# Fitting a minibinder to a Sphingopyxis heme oxygenase

This site on a Sphingopyxis heme oxygenase posed a mixed chemical problem. Its helices presented greasy leucines among arginines and aspartates, so a binder had to cover nonpolar surface while accommodating the charges around it.

The target sequence: MTIASFRTALRAHTSDRHARLDSAVGLFDTAEQYGAYLDASYRFRKATEWALRDFAGWSVAPLAGLIGDDLADLGRGVPAATGLPPPPDDAFALGMAYVLEGSALGARLLERRAAGLGFDERHGARHLAAQISDKRRWPDFLARLEAVQPGARDDVIAGAASTFDFALDIYAGEPA

The starting 63-residue minibinder: MSQKEIVEFLIEELEKIGEKHPEHRKEAQKLIDYLKKLLETKFLNSDQLNKIYDEFQDKYWDQ

Modelled complex:
Amino acid sequence: MTIASFRTALRAHTSDRHARLDSAVGLFDTAEQYGAYLDASYRFRKATEWALRDFAGWSVAPLAGLIGDDLADLGRGVPAATGLPPPPDDAFALGMAYVLEGSALGARLLERRAAGLGFDERHGARHLAAQISDKRRWPDFLARLEAVQPGARDDVIAGAASTFDFALDIYAGEPA
Amino acid sequence: MSQKEIVEFLIEELEKIGEKHPEHRKEAQKLIDYLKKLLETKFLNSDQLNKIYDEFQDKYWDQ
Repeated sequence: MTIASFRTALRAHTSDRHARLDSAVGLFDTAEQYGAYLDASYRFRKATEWALRDFAGWSVAPLAGLIGDDLADLGRGVPAATGLPPPPDDAFALGMAYVLEGSALGARLLERRAAGLGFDERHGARHLAAQISDKRRWPDFLARLEAVQPGARDDVIAGAASTFDFALDIYAGEPA
Repeated sequence: MSQKEIVEFLIEELEKIGEKHPEHRKEAQKLIDYLKKLLETKFLNSDQLNKIYDEFQDKYWDQ
């Protein structure tokens, strides 16, 4: 069995959710829309990064603090974040990490749009700059994914699907 | 962001890669032509798009 076959299966099982999430995140044309994006992004990253805080198998990019700094630049308060229970096992946690680490191309598009509004790595868009800056994160994560035992694969898929669903509740939900 | 917006972004990035890296120009142009055809027909297969998206990250991310 090849390592590429699990990555392919994971993508296939989650691709519809990924597309729906991209649509729900949308794009922003105004600073107010960008602020709403930051608000949702903070709630998503704070909850997921906290849930993964004791996961030794992979250290996800720490974006929540940077999003908080970006909110402050826009004169906005930090929203309350819904807590998530810890993942039930390491395979589920790795699936959560897949969602958090796999968004770099979307982040490049969002960074371009934020730059059009005057936001960058020094003011308002630190988290986007950080998210796209470490070119080794995604290849290194895929290498970690390659080590997943066949018997754990369904739990990884479950973790990814659950995390996409949580993100969809935040980004597609009613404004807070 | 819509799938259309993502496809348009990918086309722009592939054009930059073809300009900066002549060794990738032919392959990049093939993908560009395919993506333009998808936009023209308004048929966007999410599985194929996600596959291209991941391949882009793997091959061209460091550009």

Every structure and change in binding here came from computation, with nothing measured in the lab. Each design added mutations to the baseline, the best binder up to that point.

## Helix 1 and the C-terminal end

The first design combined Phe9His and Lys51Met, and the predicted effect on affinity was detrimental. The binder's Phe9 had rested against the target's Leu105, Arg108, Leu109 and Arg112, while Lys51 only grazed target Arg11. The variant had no reliable pose. Polar histidine may have suited the leucines poorly, but neither mutation was tested alone.

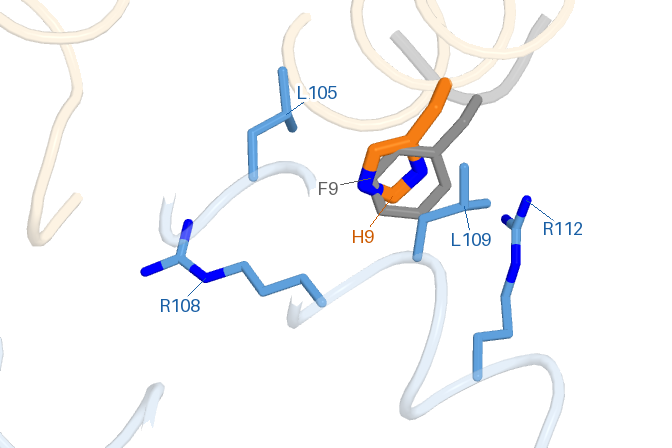
Phe9His near target Leu105, Arg108, Leu109 and Arg112, with the old side chain gray, the new one orange and target residues blue. Each close-up shows one of several predicted models, with close polar atoms joined by dashes; the description keeps to bonds found in a majority of the models.

With Asp58Glu and Trp61Leu, predicted binding stayed about level, and the baseline stood. Glutamate preserved the salt bridge to the target's Arg7. Tryptophan had lain against target Ala104, Arg108, Ile132 and Lys135, whereas the smaller leucine touched Lys135 and Pro139.

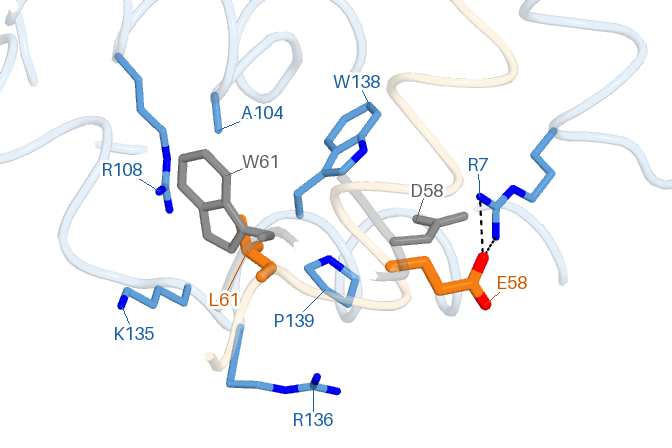
Trp61Leu and Asp58Glu near target Arg7, Arg108, Lys135 and Pro139.

I'd call Asp58Gln with Trp61Leu a loser for predicted binding. It gave no trustworthy pose, yet differed from the previous design only in having glutamine for glutamate. Neutral glutamine cannot form a salt bridge, so charge opposite the target's Arg7 probably mattered, at least alongside Leu61.

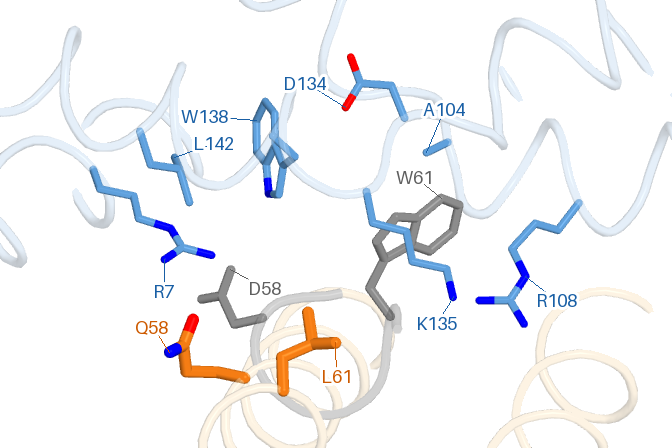
Trp61Leu and Asp58Gln, laid onto the earlier pose, near target Arg7, Arg108 and Lys135.

## The middle of helix 3

Asn50Phe came out stronger than the baseline in the prediction and was carried forward. Asparagine had touched the target's Arg11 and Ser15, and the ring extended that reach to His18 and Ala19. The binder's Asp47 also picked up a salt bridge to target Arg11. A broad, flat side chain apparently covered this stretch of helix better than a small amide.

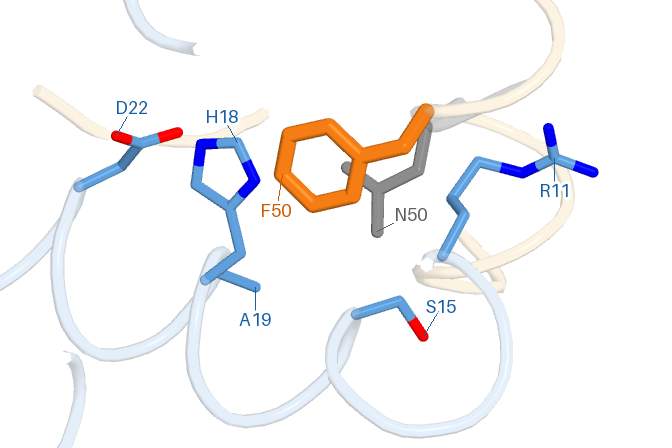
Asn50Phe beside target Arg11, Ser15, His18 and Ala19.

## Around the target's leucines and arginines

Following His21Asn and Trp61Phe, the modelled complex showed severely impaired binding. The binder's His21 had no steady target contact, while Trp61 had spanned the patch from target Ala104 to Lys135. No dependable pose emerged. Since leucine had been tolerated at 61 in another pairing, lost bulk alone was an incomplete explanation.

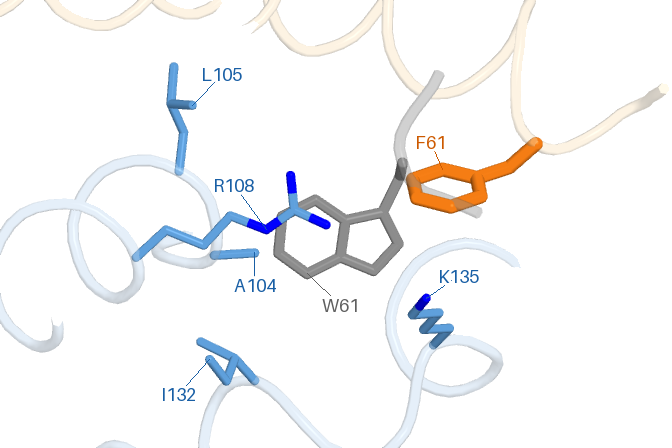
Trp61Phe, laid onto the earlier pose, near target Ala104, Arg108, Ile132 and Lys135.

The predicted effect of Phe9Met was strongly detrimental. The variant could not be placed with confidence, and this time a single mutation was responsible. Methionine is hydrophobic too, which suggested that the target's Leu105, Leu109 and neighboring arginines favored the shape of a rigid, nonpolar ring.

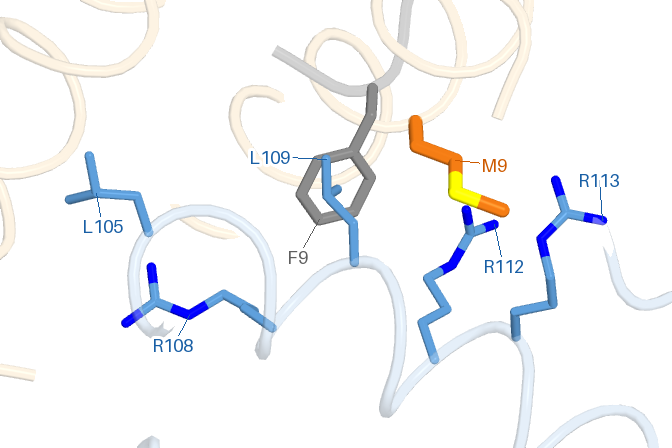
Phe9Met near target Leu105, Arg108, Leu109 and Arg112.

With Glu5Asp and Phe56Leu, computed binding went down sharply. The binder's Glu5 had leaned on target Leu27, and Phe56 only brushed target Leu105 and Arg108. Both side chains shrank, and the pose became uncertain. Such modest contacts did not explain so large a loss.

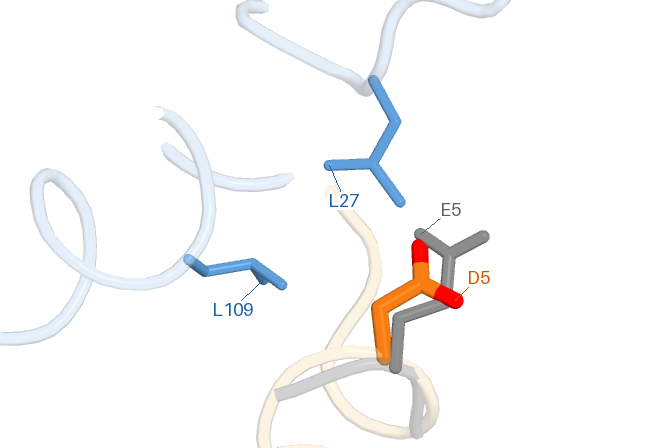
Glu5Asp near target Leu27 and Leu109.

I'd count Met1Ser with Glu12Trp as a loss for expected affinity. The binder's Met1 had nestled among target Asp22, Leu27, Gly106, Leu109 and Leu110, and Glu12 had paired with target Arg112. Serine offered little nonpolar surface and tryptophan no charge, so either could have mattered. No convincing pose was found.

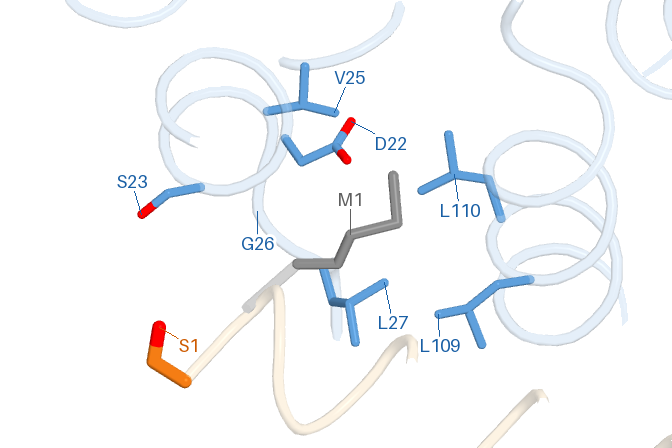
Met1Ser, laid onto the earlier pose, near target Asp22, Leu27, Leu109 and Leu110.

Glu12Thr with Glu13Asp was predicted to be far weaker than the baseline. Both glutamates had formed salt bridges with the target's Arg112. Removing one charge and shortening the other's reach plausibly undermined that pairing, though the variant's pose was too uncertain to show it.

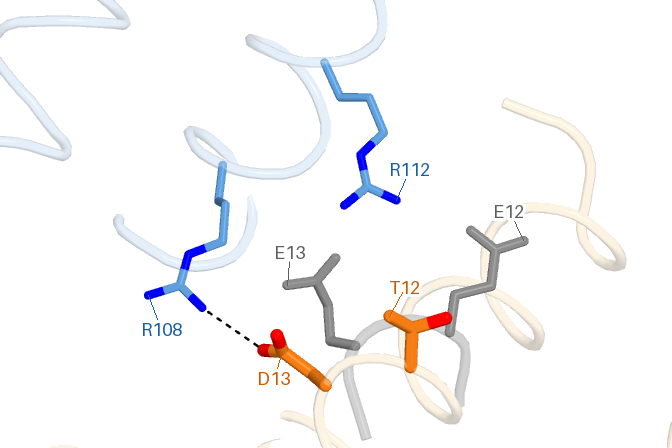
Glu12Thr and Glu13Asp near target Arg108 and Arg112.

After Phe9His and Phe50Leu, the complex showed greatly impaired binding in the prediction and lacked a reliable pose. One phenylalanine had covered the target's Leu105 and Leu109, the other its surface from Arg11 to Ala19. With both replaced together, leucine's own effect remained unknown.

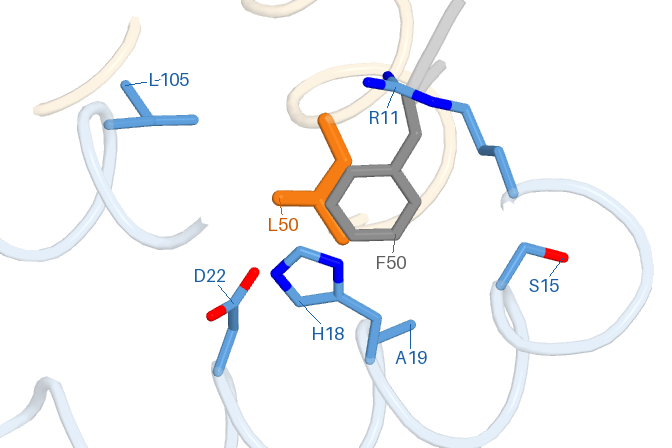
Phe50Leu near target Arg11, Ser15, His18 and Ala19.

## The rim and helix 2

The predicted effect of Gln3Lys with Leu35Ala was strongly beneficial, and both joined the baseline. Binder position 3 barely reached the target's Ala19 before or after, and position 35 had no steady contact. Elsewhere, the binder's Tyr53 gained packing against target His18 and a hydrogen bond to the backbone of Gly102, while Asp47 traded target Arg11 for Ser15. The binder may have settled differently, but the mutated residues' own contacts did not explain the gain.

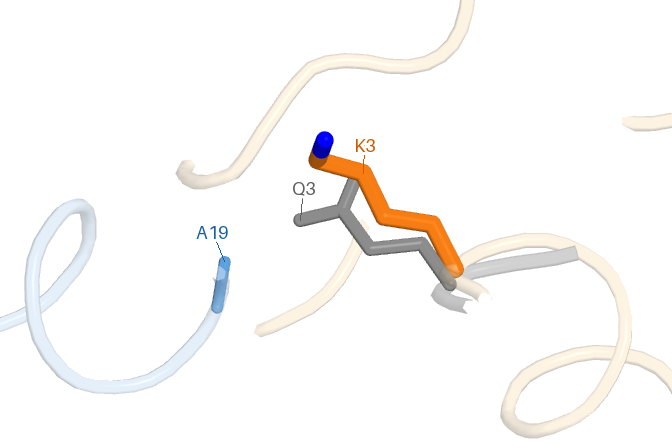
Gln3Lys near target Ala19.

## Along the face of helix 3

With Tyr53Arg, predicted binding went down. Arginine kept contact with the target's Leu105 and formed a salt bridge to its Asp22, but gave up the His18 packing and the Gly102 hydrogen bond. A hydroxyl-tipped ring seemed to be worth more here than a new charge pair.

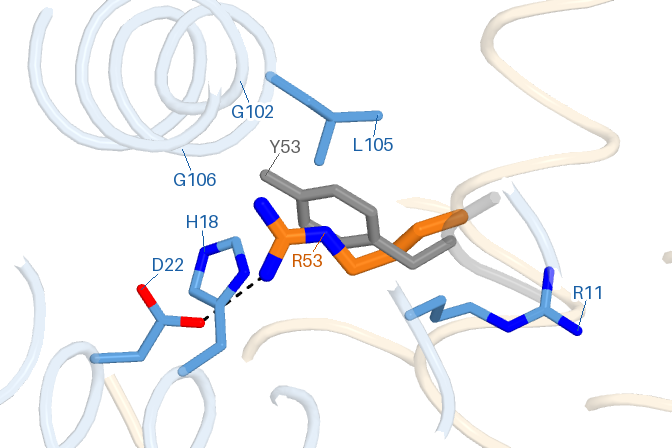
Tyr53Arg among target His18, Asp22, Gly102 and Leu105.

I'd call Phe50His with Asp54Thr a heavy loser for modelled binding. Histidine hydrogen-bonded to the target's Asp22 but lost contact with its Ser15. Threonine still touched target Arg7 and Arg11, without aspartate's salt bridges to them. Leaving those arginines without this partner was a plausible cost, though histidine may have contributed.

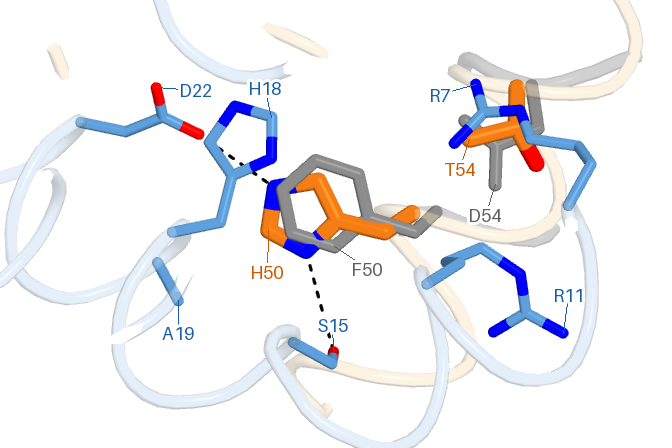
Phe50His and Asp54Thr near target Arg7, Arg11, Ser15 and Asp22.

Phe50Trp with Asp62Tyr was roughly equivalent to the baseline in predicted affinity, and was not kept. Tryptophan covered the same target residues as phenylalanine and added hydrogen bonding to Ser15. Tyrosine retained contact with target Lys135 and Pro139 but lost the salt bridge to Arg136. Both mutations may have been harmless, or their effects may have canceled.

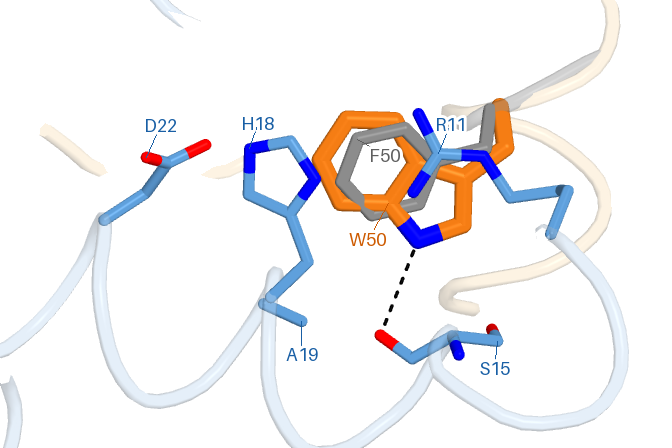
Phe50Trp beside target Arg11, Ser15, His18 and Ala19.

Following Asp47Glu and Gln57Met, the complex showed improved binding in the prediction, and the pair entered the baseline. Position 47 lost its hydrogen bond to the target's Ser15 and made no steady replacement contact. Methionine sat against target Leu105 and Trp138, as glutamine had. A nonpolar side chain plausibly suited those neighbors better, although its share of the gain was not isolated.

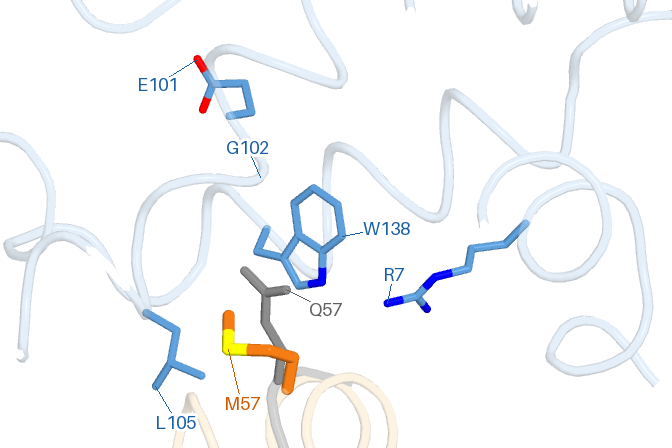
Gln57Met near target Leu105 and Trp138.

## The N-terminus and its neighbors

The expected effect of Met1Gln with Glu12Met was strongly detrimental. Glutamine made no steady contact, losing both the original methionine's packing and its backbone hydrogen bonds to target Asp22, Ser23 and Gly26. Met12 touched the target's Arg112 but could not form a salt bridge. As with the earlier serine and tryptophan pair, a greasy anchor and a charge disappeared together, so the blame could not be divided.

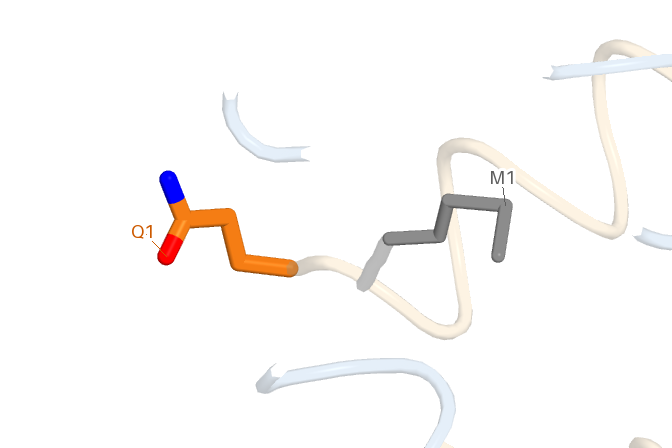
Met1Gln, with the old binder laid onto the new pose and no target residue close enough to be drawn.

## What this target asked of a binder

The best design carried Gln3Lys, Leu35Ala, Asp47Glu, Asn50Phe and Gln57Met. It was predicted to bind far better than the starting binder, with a confidently modelled interface.

Its sequence: MSKKEIVEFLIEELEKIGEKHPEHRKEAQKLIDYAKKLLETKFLNSEQLFKIYDEFMDKYWDQ

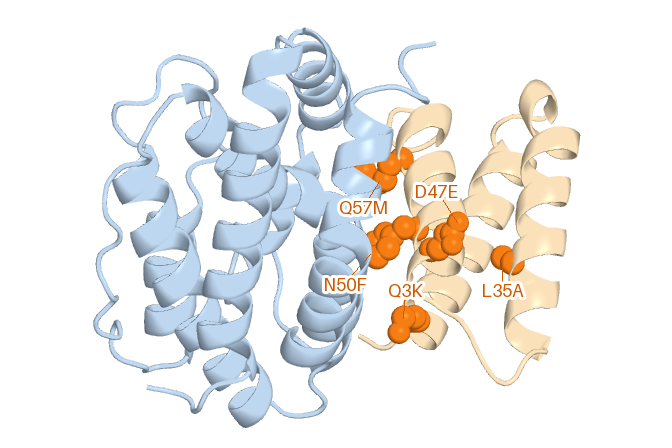
The whole final complex, with the target pale blue, the binder pale orange and side chains that differ from the start as orange spheres.

The predictions favored aromatic rings at three binder positions: phenylalanine at 9 over the target's Leu105 and Leu109, phenylalanine or perhaps tryptophan at 50 along its Arg11 to Ala19 stretch, and tyrosine at 53 by its Gly102 and Leu105. On evidence from paired mutations, they also favored methionine at 1 and 57, each against nonpolar target surface. Trp61 covered a broad patch, though leucine passed in one combination.

Around that core, the predictions favored acids facing the target's arginines: binder position 58 opposite Arg7 and, less cleanly tested, 54 opposite Arg7 and Arg11 and 12 opposite Arg112. Lys3 and Ala35 were worth keeping together despite their unexplained benefit. The changes to avoid, by these predictions, were replacing the rings at 9 or 53 with flexible chains, making position 1 polar, and neutralizing the acids at 12, 54 or 58.